# Exploring a minibinder's interface, substitution by substitution

The target is a DUF4371 domain-containing protein from Polyphaga.

Target sequence: MSSDIESFLCNYLQTTHFSIQLDESTLPDNAALLLAYVRFIMNQEINEELLFARTLITDTKGESIFHVLKDYFIEKAIPLSNIISVATDGVPAMVGRYRGFISYLKQNVSGVLAIHCVIHR

Starting minibinder: MSVEEVVRRYEEGENVREIFREFVRSLRREGYSEREVNLEMHKALVALSNIVSDRLAKRMMKIGKEVLAQ

This is the structural model for those sequences.
């Protein structure tokens, strides 16, 4: 994403509530890449954009995924509380009861909804 | 009534217009201002957009606007 487009998107996300979708990909060197997409309403339309793609340097556990997201949000001045829902696959790193990404997110964002149904869109 | 309950009732097959009517009525009874009710409807629509087609989500936005005007 170019710097101008990213700046516009991040500035808008500071002012509205949105849903985030997380996906993980494997790079050719076997490194893990975290992809974060956002869904939001703008001009009475549903919009979806790639927000960021960042490597998971330490590991692929839920805590590490959460900290990558949180660091990005802090860097871009986007309140975590603007996240209304999160869509992930059902893998343990995301949905694990105590150490999954969603567990960490819920500790930091009151009322956030976890949506797991990737097949029934 | 919460955004989570709106989503759950939709997933259980309830009519979206009826869900939105009850949602708005509930928020008004709890003392939410119209600005706050509009914000909660916005949150509900964003959440629903993850489980329906973009076409259906646009229809739901129209229904929400109609319900808010009542």
């Amino acid at each position: 994403m170019s710097s101008d487009i990213e700046s516009f998107l991040c500035n808008y996300l500071q002012t509205t509530h949105f849903s985030i979708q997380l996906d993980e990909s494997t790079l050719p060197d076997n490194a893990a890449l975290l992809l974060a997409y956002v869904r939001f309403i703008m001009n009475q339309e549903i919009n979806e954009e790639l927000l960021f793609a960042r490597t998971l340097i330490t590991d692929t556990k839920g805590e590490s995924i959460f900290h990558v997201l949180k660091d990005y949000f802090i860097e871009k001045a986007i309140p975590l509380s603007n996240i209304i829902s999160v869509a992930t696959d059902g893998v343990p790193a995301m949905v694990g009861r105590y150490r999954g990404f969603i567990s960490y997110l819920k500790q930091n964002v009151s009322g956030v909804l976890a949506i797991h149904c990737v097949i029934h869109r | 009534m919460s955004v989570e309950e709106v989503v759950r009732r939709y997933e259980e097959g309830e009519n979206v217009r009826e869900i939105f009517r009850e949602f708005v009525r509930s928020l008004r009874r709890e003392g939410y201002s119209e600005r706050e009710v509009n914000l909660e409807m916005h949150k509900a629509l964003v959440a629903l957009s993850n489980i329906v087609s973009d076409r259906l989500a646009k229809r739901m936005m129209k229904i929400g606007k109609e319900v808010l005007a009542q």

Every structure and outcome here is a computed prediction, with nothing measured in a lab.

## 1. V46Y/S49M/N50K

On binder helix 3, V46 rests against target F18, S19 and I41. S49 meets target R39 and I46, and N50 hydrogen-bonds to target S19 and S85. Is V46Y/S49M/N50K a tighter or looser binder than the start?

Result: Far looser, by prediction. No reliable pose emerges. The larger side chains may crowd the target's strands, but none can be blamed individually.

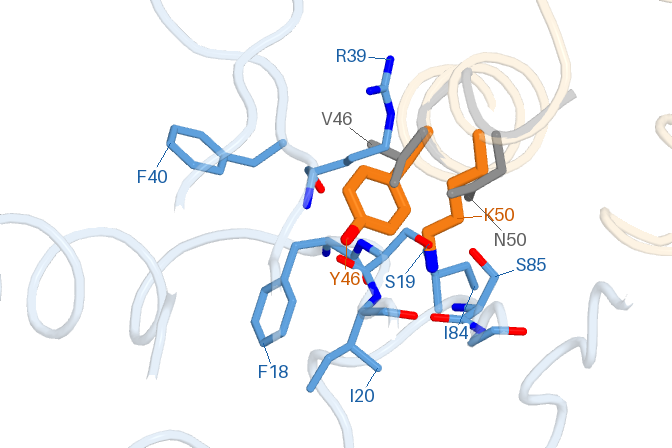
V46Y and N50K, overlaid on the earlier pose near target S19 and S85, with old side chains gray, new ones orange and target residues blue. Throughout, dashed lines are the polar contacts of just the one model drawn; the text counts only contacts that most of the models share.

## 2. L45K

Binder L45, on helix 3, only grazes target I41. True or false: L45K changes binding very little.

Result: False; predicted binding deteriorates sharply, and the pose becomes uncertain. Such slight contact explains little, though leucine may support the binder's own fold.

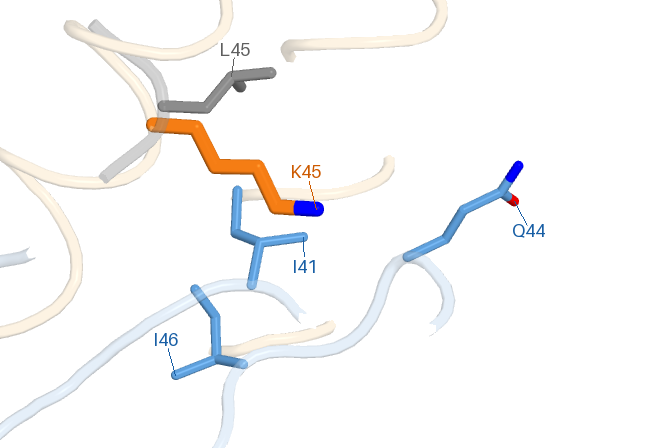
L45K beside target I41, Q44 and I46.

## 3. E4R

E4, on binder helix 1, leans against target L113. Would E4R lose grip on the target?

Result: No, its modelled grip stays about the same. Arginine keeps that contact and hydrogen-bonds to the backbone of target V112, while other contacts shift. Charge seems unimportant here, and the starting design stays.

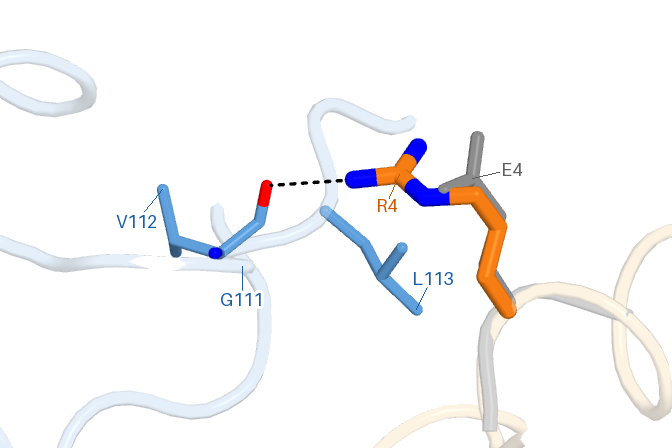
E4R with target G111, V112 and L113.

## 4. N50L

Besides hydrogen-bonding to target S19 and S85, binder N50 touches target I115. Would N50L be preferred over the starting design?

Result: Yes, it is predicted to bind better, and it becomes the best design so far. Leucine nestles against target S19, S85, V86, A87 and I115, while binder H42 and V46 gain hydrogen bonds. This largely nonpolar strand surface apparently rewards hydrophobic packing over asparagine's hydrogen bonds.

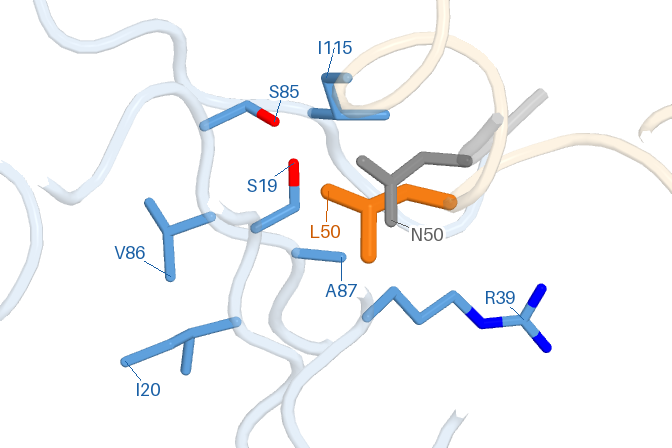
N50L among target S19, S85, V86, A87 and I115.

## 5. V7Y

On binder helix 1, V7 just reaches target L113 and I115. Would V7Y outcompete the best design so far?

Result: Plausibly not; they look evenly matched in prediction. Tyrosine makes fuller contact with I115, apparently to little benefit, so valine stays.

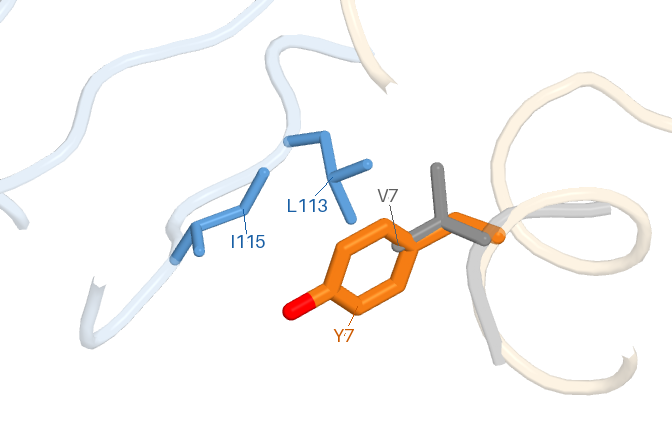
V7Y near target L113 and I115.

## 6. E4A

Binder E4 still lies against target L113. Which binds more strongly, E4A or the best design so far?

Result: Neither; their computed binding is about equal. Alanine also touches L113, suggesting that the acidic group is dispensable. The substitution is not adopted here.

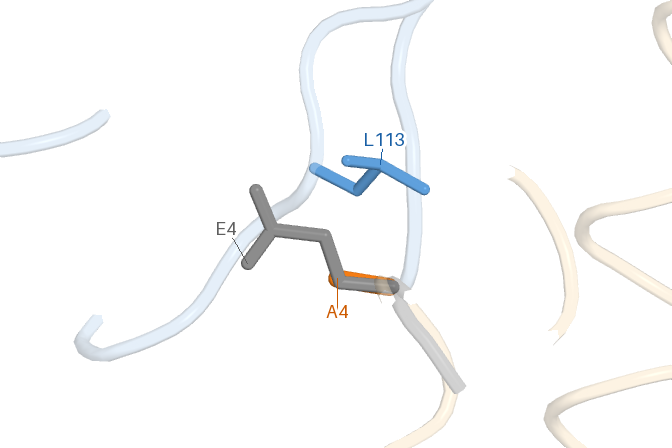
E4A next to target L113.

## 7. L39F

L39, on binder helix 3, brushes target H17. Is L39F tighter or looser than the best design so far?

Result: It is predicted to be looser and is dropped. Phenylalanine settles against H17, but binder K43 loses its contact there. The ring may displace a more useful interaction.

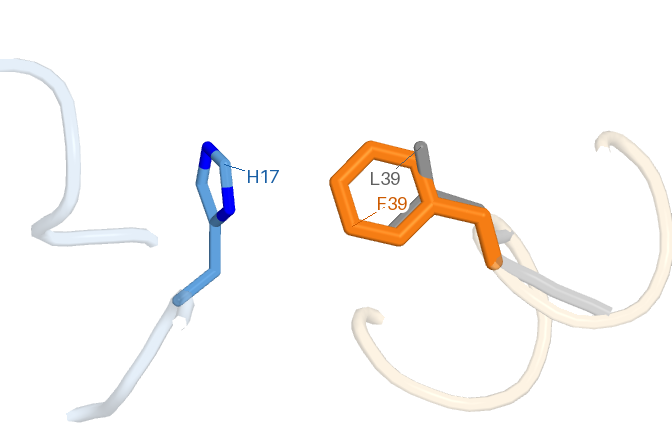
L39F beside target H17.

## 8. E4A/S49T/I51V

Binder E4 touches target L113. On helix 3, S49 has a backbone hydrogen bond to target R39 and contacts I46, while binder I51 skims target I115. True or false: E4A/S49T/I51V changes binding very little.

Result: False; predicted binding improves, and all three carry forward. A4 keeps its contact, T49 keeps the hydrogen bond and adds packing against R39, and V51 sits against I115. Binder K58 also gains a salt bridge to target E45.

Since E4A alone is neutral, a closer fit at 49 or 51 is the likelier cause, but neither is tested separately.

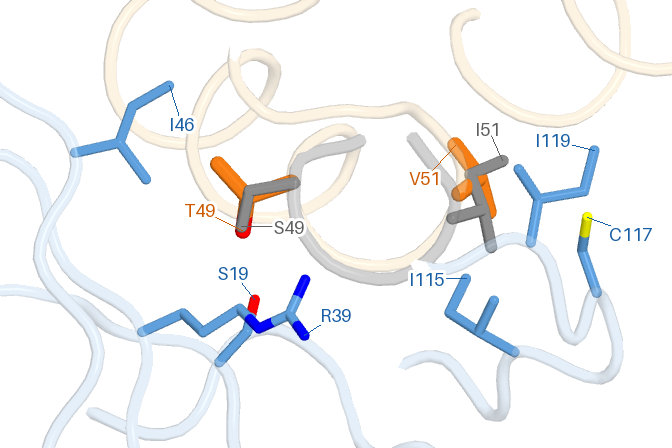
S49T and I51V with target R39, I46 and I115.

## 9. A57L

A57, on binder helix 4, contacts target I46. Would A57L loosen the binder's grip?

Result: No, its grip is expected to tighten, and leucine is kept. Binder L57 and K58 both meet target I46, although binder T49 loses that contact and H42 loses its hydrogen bond to target T16. The larger aliphatic side chain probably covers the hydrophobic I46 better.

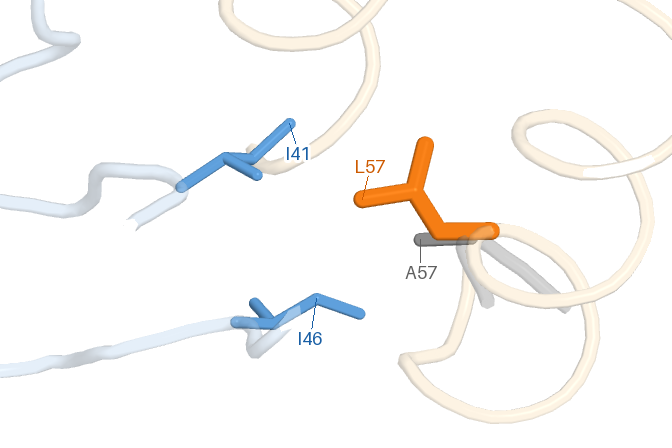
A57L near target I41 and I46.

## 10. H42M

H42, on binder helix 3, now makes only glancing contact with target T16, H17 and I41. Would H42M be preferred over the best design so far?

Result: No, the existing design is predicted to bind far better. Methionine rests against I41, and the contacts don't explain so large a loss. Histidine's polarity may suit the neighbouring target loop.

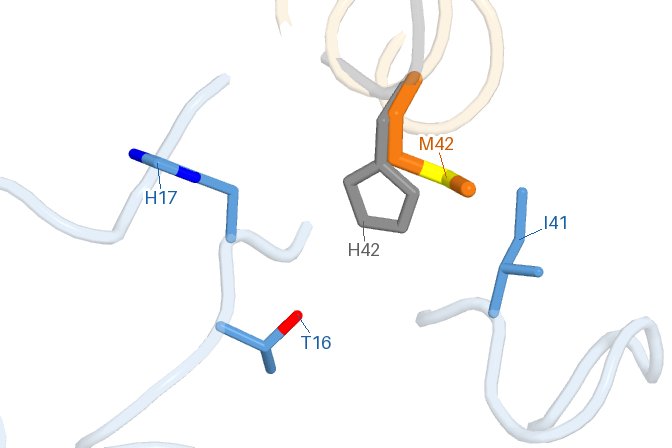
H42M with target T16, H17 and I41.

## 11. R35S

Binder R35, on helix 3, has no consistent partner on the target. Would R35S outcompete the best design so far?

Result: Plausibly not; predicted binding is about level. Serine also lacks a steady contact, which probably explains the tie. Arginine stays.

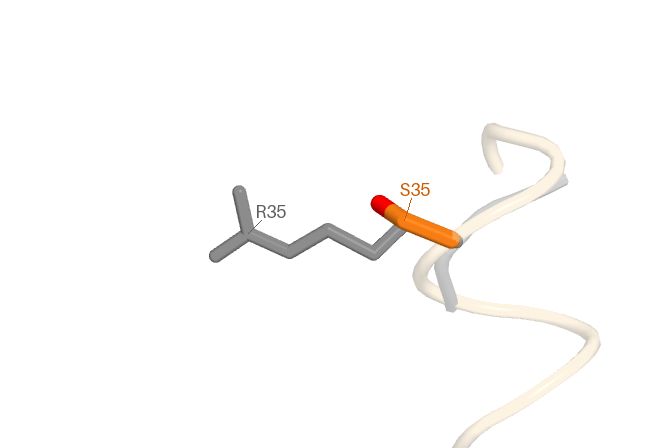
R35S, with no target residue close enough to draw.

## 12. K65R

On binder helix 4, K65 lightly touches target Q44. How does K65R rank against the best design so far?

Result: They look equivalent in predicted strength, so lysine remains. Arginine hydrogen-bonds to Q44, but competition with water may leave little net gain.

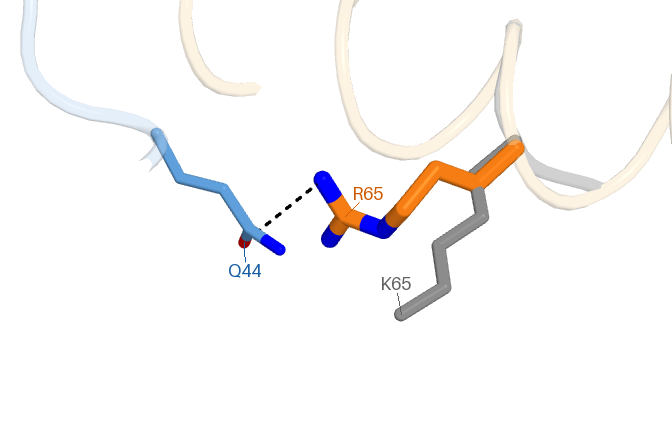
K65R beside target Q44.

## 13. E22A

E22, on binder helix 2, makes no lasting contact with the target. Is E22A a tighter or looser binder?

Result: Neither; computed affinity roughly matches the best design so far, which stands. Alanine finds no partner either, consistent with a position outside the interface.

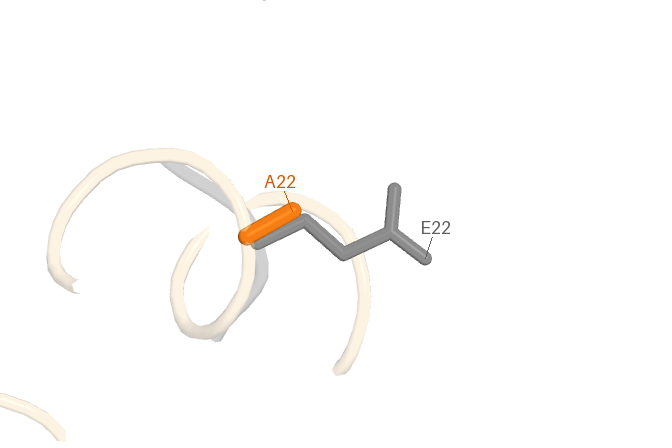
E22A, with no target residue within drawing range.

## 14. N15D/H42F/L48F

Binder N15, in a loop, and L48, on helix 3, have no regular target contacts. H42 grazes target T16, H17 and I41. True or false: N15D/H42F/L48F changes binding very little.

Result: False; modelled binding falls steeply, with no dependable pose, and the variant is dropped. Losing H42 is a plausible cause, given H42M, but the other substitutions could also disturb the binder's fold.

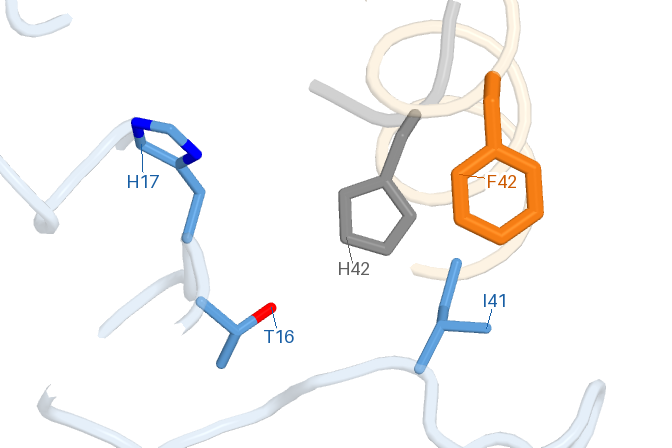
H42F, overlaid on the earlier pose near target T16, H17 and I41.

## 15. K43R/L50M/L57F

On binder helix 3, K43 lies against target H17 and I84, and L50 covers the target patch around V86 and A87. Binder L57 meets target I46. Would K43R/L50M/L57F lose grip?

Result: Yes, its predicted grip loosens, so it is set aside. R43 keeps lysine's partners, and F57 adds target I41. M50 leaves target S85 and V86 for R39, V118 and a backbone hydrogen bond with I119. Binder V46, T49 and V51 lose packing against target S19, R39 and I115, respectively. Helix 3 may sit less well, though no single substitution can be held responsible.

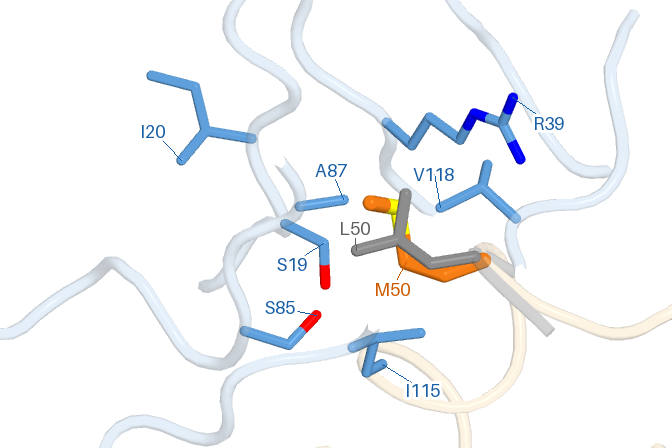
L50M among target S19, R39, A87, I115 and V118.

## 16. A4V/A47Q/T49S

Binder A4 now only brushes target L113, and A47, on helix 3, skims target S19, I84 and S85. Binder T49 has packing and a backbone hydrogen bond with target R39. Would A4V/A47Q/T49S be preferred over the best design so far?

Result: No, it is predicted to bind far worse, and its pose is unresolved. Position 4 tolerates other side chains and earlier designs dock with S49, so crowding by Q47 is the leading suspect, though unproven.

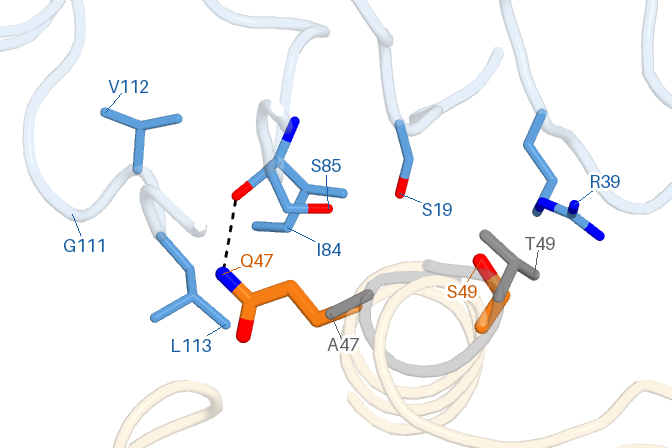
A47Q and T49S near target S19, R39, I84 and S85.

## What this target wants

The best design overall is variant 9, which carries E4A/S49T/N50L/I51V/A57L and is predicted to bind far better than the start, with a confidently modelled interface.

Final sequence: MSVAEVVRRYEEGENVREIFREFVRSLRREGYSEREVNLEMHKALVALTLVVSDRLLKRMMKIGKEVLAQ

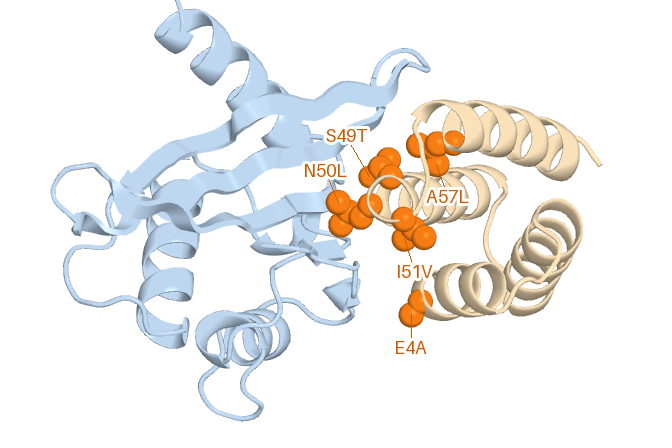
The final complex, with the target pale blue, the binder pale orange and side chains that differ from the start as orange spheres.

The predictions favor aliphatic side chains from binder helices 3 and 4 against the target's strands. The clearest preferences are leucine at 50, facing target S19, S85, V86, A87 and I115, and leucine at 57, facing target I46. Compact, branched T49 and V51 appear to suit target R39 and I115. Binder V46 and M61 cover target I41, K43 lies along target H17 and I84, and K58 pairs with target E45.

They also favor keeping binder H42 and L45, despite their sparse contacts, and probably a small residue at 47. The single substitutions tried at 4, 7, 22, 35 and 65 make little difference. The changes to avoid are phenylalanine at 39, lysine at 45 and, more tentatively, added bulk along the middle of helix 3.